Editing a minibinder against NrtS

The target is the nitrate/nitrite transporter NrtS from Marinifilaceae.

Target sequence: MWKIVFSKQVVDTAIKLSLFVGTLLGFINHGPDIIANTLSTGQIIQMLITYLVPYSVSTYSSVKSIMQLKR

Starting binder: SLAIIKIIAKEGLKMLKKDMEKKNAAIIEDLVKERRKEARERGEELSAEEEREVRREAHRVLGADMENQLAFAESLIATPIARQEARQAAAANA

The predicted pose of the binder on its target:
């Protein structure tokens, strides 16, 4: 399980999906404050969570699928 | 503008799909290699029919997973876009 979680293919997909979704959502939700450099600590934490969620979901989904094939 | 964000979202999801297809192909090749190794450990060779079955099932499972991950990404993006569209409509009527 842990080897699949850290495999190149799983990590690359999770990173790319996380960066794409998280960056896009960050700008939609907090764009003016990013540009003005007025982000609060709470907004920064929210943005970090916005990257973490799709990363975790993508990793879980990929691992589940690969494990299904290897049973 | 919101229109530009929608274009970026659409093109980005298209690019992610292409990247995932490439990675799925690599995973399938690794899976086939592993199945050949397992057969040889049993003193056997993976037949052409067995390999086709492995590839077919792998394409089905990984393809469905890819579509699910892309649908998830689209839904995460669609909600804030719809919210922002509602805000702009409200401001226009004010």
């Amino acid at each position: 399980m842990w080897k699949i979680v850290f495999s190149k293919q799983v990590v690359d997909t999770a990173i790319k999906l996380s960066l794409f979704v998280g960056t896009l959502l960050g700008f939609i939700n907090h764009g003016p404050d990013i540009i003005a450099n007025t982000l609060s600590t709470g907004q920064i934490i929210q943005m970090l969570i916005t990257y973490l969620v799709p990363y975790s979901v993508s990793t879980y989904s990929s691992v589940k699928s690969i494990m299904q094939l290897k049973r | 503008s919101l229109a530009i964000i929608k274009i970026i979202a659409k093109e980005g999801l298209k690019m992610l799909k292409k990247d995932m297809e490439k990675k799925n192909a690599a995973i399938i090749e690794d899976l086939v290699k592993e199945r050949r190794k397992e057969a040889r450990e049993r003193g056997e060779e993976l037949s052409a029919e067995e390999e086709r079955e492995v590839r077919r099932e792998a394409h089905r499972v990984l393809g469905a997973d890819m579509e699910n991950q892309l649908a998830f990404a689209e839904s995460l993006i669609a909600t804030p876009i719809a919210r922002q569209e509602a805000r702009q409509a409200a401001a226009a009527n004010a």

All structures and binding effects here are predictions, not measurements.

Round 1 edits the binder with L31→A and A73→L. L31 rests against target L69, and A73 against target L17. Predicted affinity falls sharply, so both are dropped. No reliable bound arrangement emerges. Lost hydrophobic contact at 31 or crowding at 73 could be responsible, but the round can't separate them.

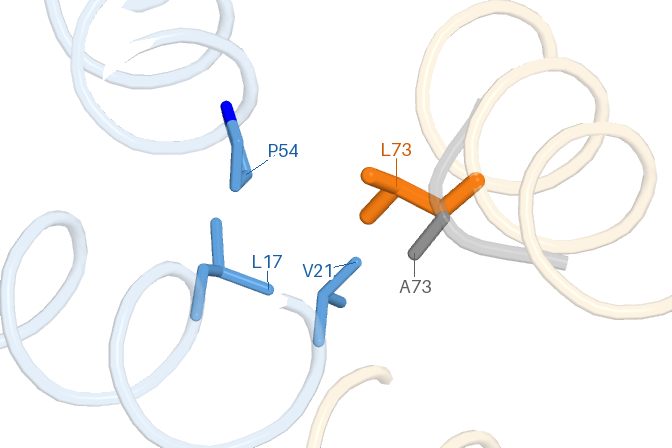
A73→L near target L17, V21 and P54, with the old side chain gray, the new one orange and target residues blue. Throughout, dashed lines are the polar contacts of just the one model drawn; only those that persist from model to model count as bonds in the text.

Round 2 tries Q69→F. The binder's glutamine hydrogen-bonds to target S58 and S62 and lies against S61. Once the edit is made, the modelled interaction is badly undermined, and the starting design stays. The binder's placement becomes uncertain, probably because a bulky ring can't satisfy those serine hydroxyls.

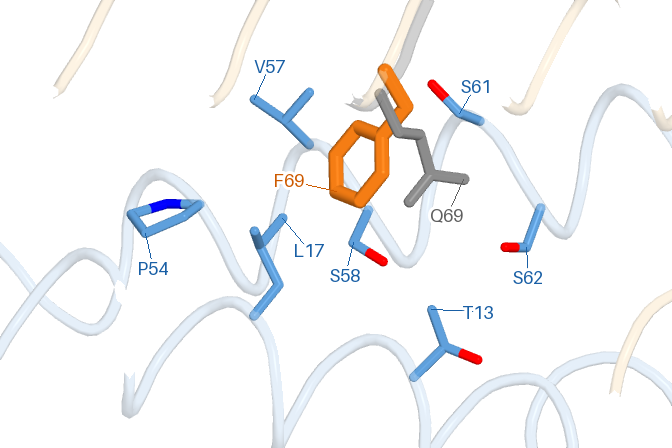
Q69→F near target S58, S61 and S62.

Round 3 combines A26→V and D65→N. A26 grazes target Q9, while D65 hydrogen-bonds to target S61 and S65. The pair is predicted to make the binder stickier, and this becomes the running best. V26 now packs against Q9, as does binder K23, and N65 keeps the bond to S61. Fuller packing may help, as may a neutral amide that is cheaper to bury than a carboxylate.

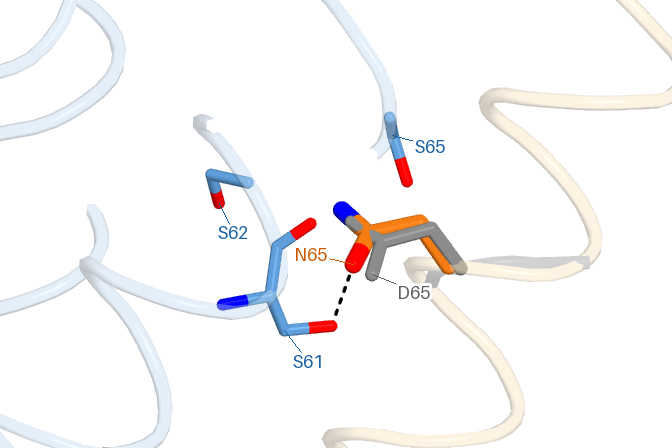
D65→N beside target S61, S62 and S65.

Round 4 brings A9→K and L31→K. A9 only brushes target F20 and L24, whereas L31 packs against target L69. Against the running best, the result is predicted to be a poorer binder and is discarded. K9 remains marginal, K31 hardly reaches L69, and the salt bridge from binder E34 to target K70 disappears. I suspect K31, which puts positive charge near K70 in place of hydrophobic packing, though it isn't tested alone.

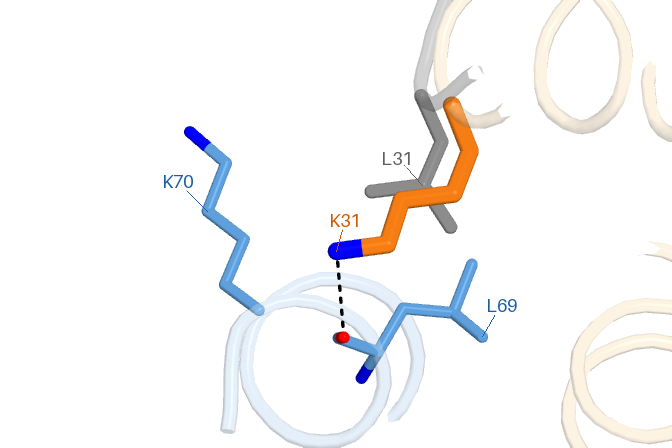
L31→K beside target L69 and K70.

Round 5 makes R83→H, replacing an arginine that hydrogen-bonds to target N29. Computed affinity holds steady, so the edit isn't kept. The shorter histidine finds no lasting contact, suggesting that this bond at the edge of the interface is worth little.

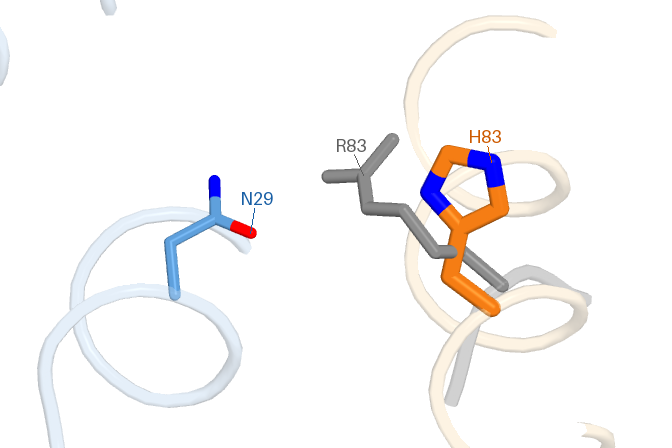
R83→H near target N29.

Round 6 is I8→L, where the isoleucine skims target F20 and L24. The predicted interaction is essentially preserved, and I8 stays. Leucine skims only F20, so trading one loosely engaged hydrophobe for another seems to matter little.

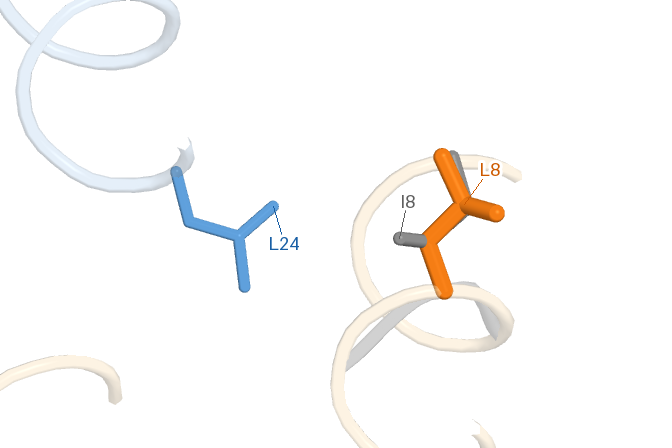
I8→L near target L24.

Round 7 pairs V61→I with R83→K. V61 sits against target S65, Q68 and L69, and R83 bonds to target N29. The binder is expected to be about as sticky as before, and neither edit is retained. I61 touches the same residues, K83 lets go of N29, and binder I27 and A58 lose some packing. The added carbon apparently finds nothing new to grip.

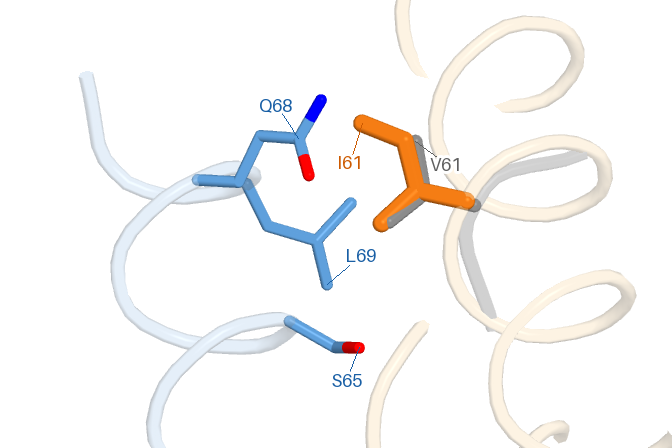
V61→I against target S65, Q68 and L69.

Round 8 tests R35→Q. The arginine hydrogen-bonds to the backbone of target L69. The prediction is a largely unchanged binder, so the running best stands. Glutamine makes no stable contact. Water may readily replace a bond this close to the target's chain end.

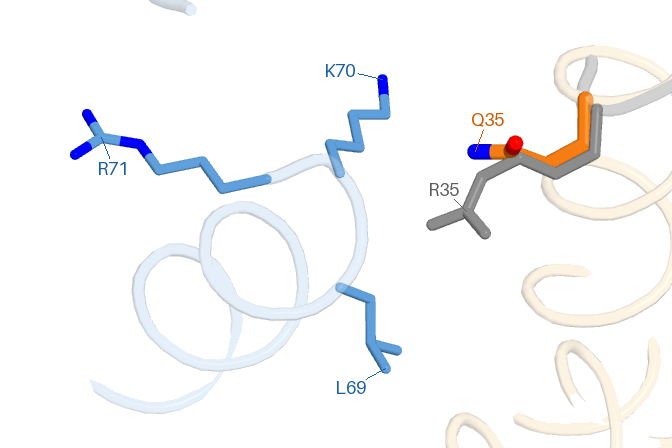
R35→Q near target L69, K70 and R71.

Round 9 introduces K14→A and E29→D, at binder positions with no persistent target contact. Predicted affinity stays level, and both are left behind. The replacements don't engage the target either, which likely explains it.

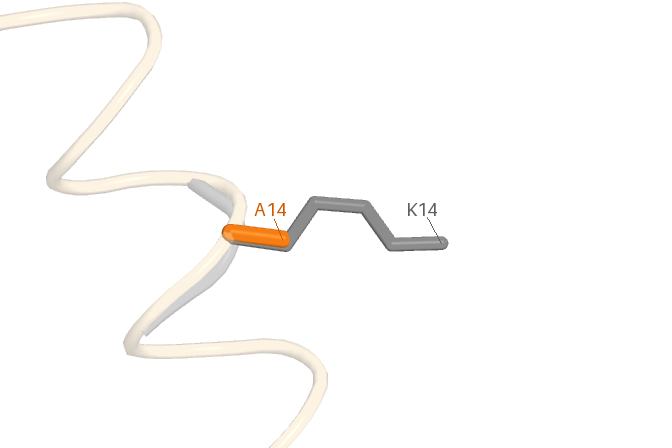
K14→A, with no target residue close enough to draw.

Round 10 combines A9→K with K23→N. A9 brushes target F20 and L24. K23 touches target Q9 and forms a salt bridge with target D12, but also sits near the positive target K16. With these edits the modelled interaction is strengthened, and both join the running best. K9 still contributes little contact, while N23 stays against Q9 and hydrogen-bonds to D12 and target T13. Binder D19 also no longer sits close to the like-charged D12. A neutral amide plausibly suits this patch of mixed charge, although the edits aren't separated.

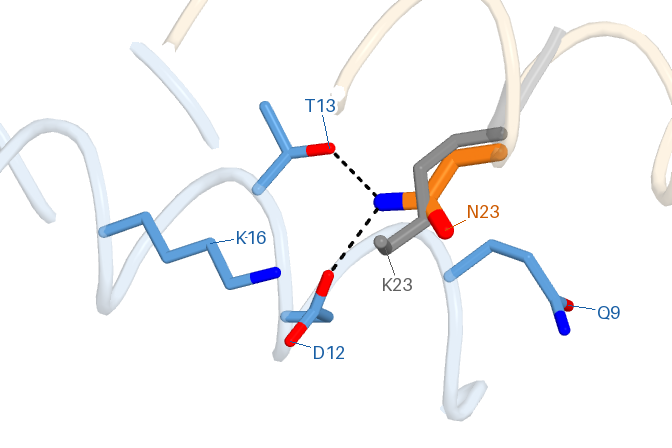
K23→N among target Q9, D12, T13 and K16.

Round 11 is P80→S, at a proline lying against target L25. This renders the binder stickier in the prediction and is carried forward. S80 contacts target I28 instead, binder Q84 joins it there, and binder I8 settles onto target L24. Proline lacks the backbone NH that a helix uses for hydrogen bonding, so replacing it may let the second helix seat better.

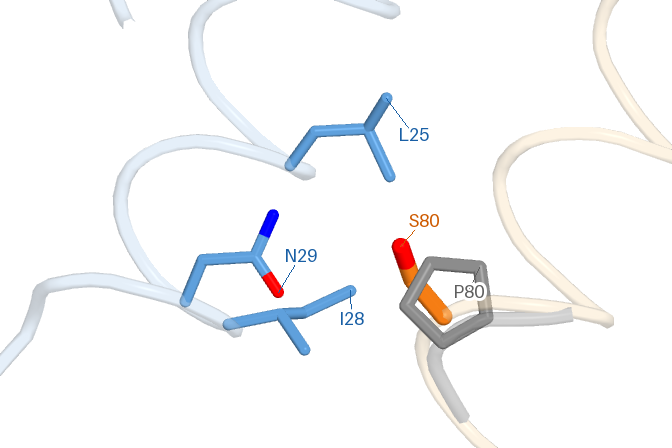
P80→S near target L25, I28 and N29.

Round 12 tries K14→A and K17→R, replacing two binder lysines that have no regular partner on the target. Predicted binding is about equal to the running best, which is unchanged. Both new side chains also stay out of the interface, so they presumably have little influence.

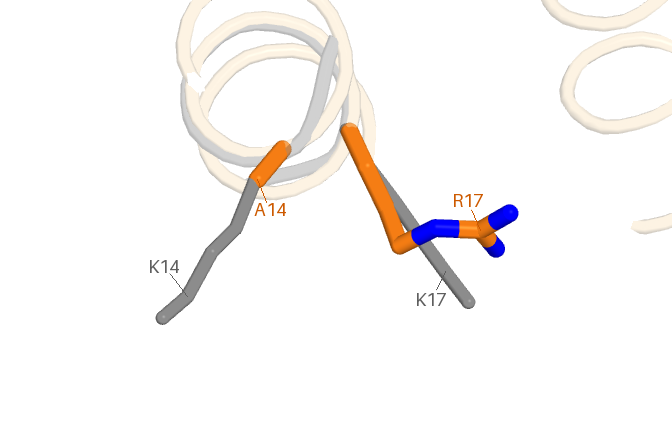
K14→A and K17→R, with no target residue near enough to show.

Round 13 makes R35→M and A73→M. R35 bonds to the backbone of target L69, and A73 now only grazes target L17 and V21. Computed affinity barely moves, and neither is adopted. M35 loses contact. M73 packs against L17, V21 and target P54, but binder F72 and L76 give up P54 and V21, so it seems mostly to take over its neighbours' work. Bulk at 73 can evidently fit, at least as flexible methionine in this design.

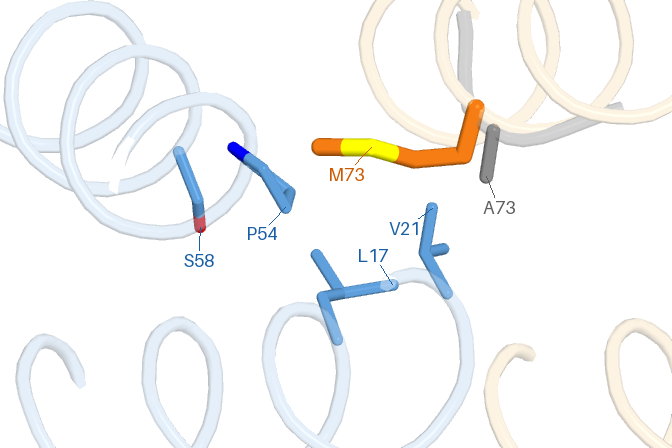
A73→M among target L17, V21, P54 and S58.

Round 14 is E34→D, shortening the binder's salt-bridge partner for target K70. The modelled interaction is preserved, and E34 remains. Aspartate forms the same bridge, probably because the long lysine can adjust.

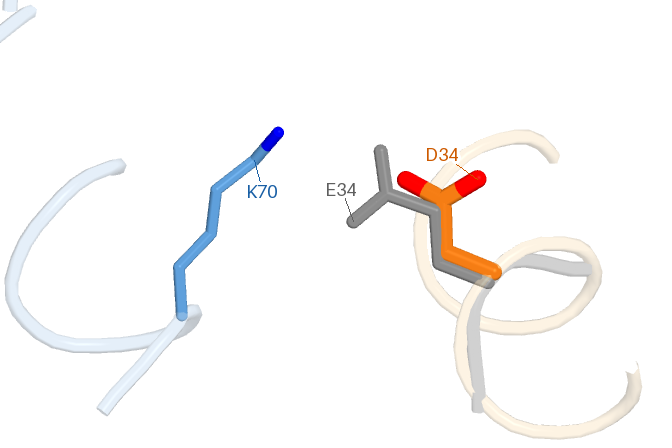
E34→D beside target K70.

Round 15 pairs V26→T with E57→F. V26 rests on target Q9, and E57 is just within reach of target Q68 and L69. The binder comes out no more or less sticky in the prediction, so both are set aside. Threonine, shaped like valine, keeps the Q9 contact. F57 packs against L69, perhaps adding little because several binder residues already cover it.

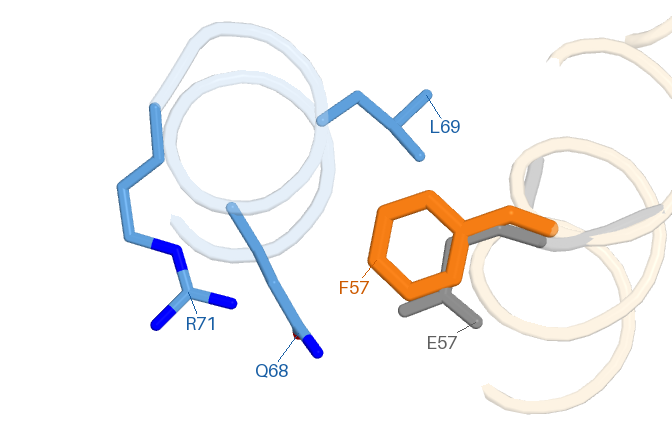
E57→F near target Q68, L69 and R71.

Round 16 tries L16→F, where the binder's leucine lies against target K16 and L17. Predicted binding roughly matches the running best, and leucine stays. The ring keeps both contacts and adds target T13, while binder N65 gains a bond to target S62 and binder Q69 loses its packing on target S61. The contacts don't show why this brings no gain.

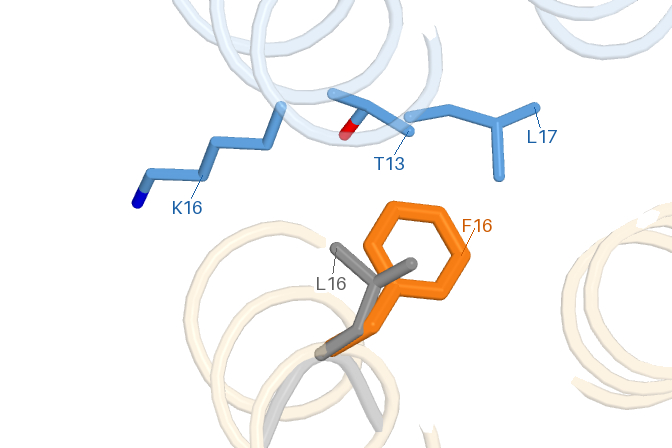
L16→F against target T13, K16 and L17.

Round 17 combines G12→L and L62→A. G12 is at the fringe of target F20, and L62 packs against target L69. Predicted affinity falls, and the pair is rejected. L12 reaches F20, but binder L13 loses it. A62 leaves L69 and only brushes target S65, while binder I8 and I27 also lose packing. Uncovering L69 is a plausible cause, though L12 could be displacing its neighbours.

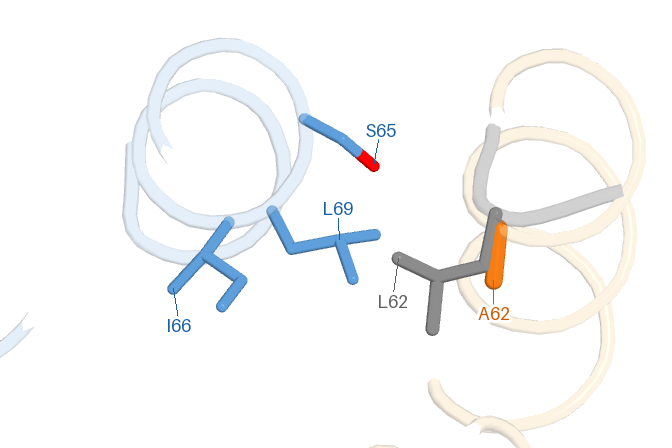
L62→A near target S65, I66 and L69.

The overall best is the round 11 design, carrying A9→K, K23→N, A26→V, D65→N and P80→S. It is predicted to bind far better than the start, with a confidently modelled interface.

Final binder: SLAIIKIIKKEGLKMLKKDMEKNNAVIIEDLVKERRKEARERGEELSAEEEREVRREAHRVLGANMENQLAFAESLIATSIARQEARQAAAANA

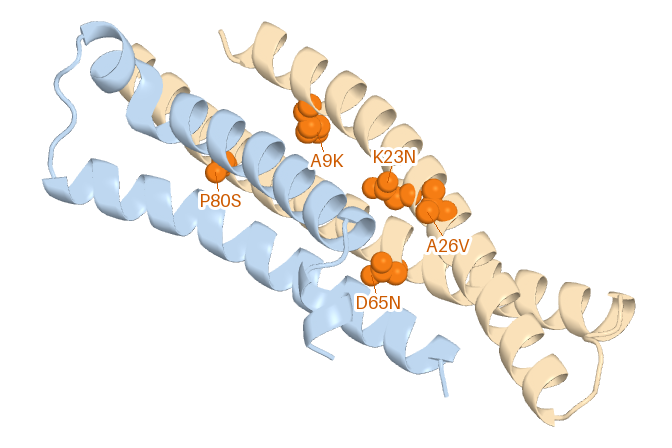
The final complex, with the target pale blue, the binder pale orange and side chains changed from the start as orange spheres.

The predictions favor hydrophobic cover at both ends of the site. Binder L31, A58, V61 and L62 surround target L69, and every round that replaced L31 or L62 lost predicted affinity, though always alongside a second edit. Binder I5, I8, L13, L16, F72, L76 and I77 cover the greasy surface formed by target L17, F20, V21, L24, I28, P54 and V57.

For the polar patches, the predictions favor neutral amides: binder Q69 and N65 facing target S58, S61 and S62, and binder N23 facing target D12 and T13. Serine is preferred to proline at binder position 80, and either acid at 34 can pair with target K70. The hydrogen bonds from binder R35 and R83 look dispensable, and extra bulk at 16, 57, 61 or 73 shows no predicted benefit. Avoid an aromatic ring at binder position 69, and be wary of shrinking or charging the leucines that cover target L69.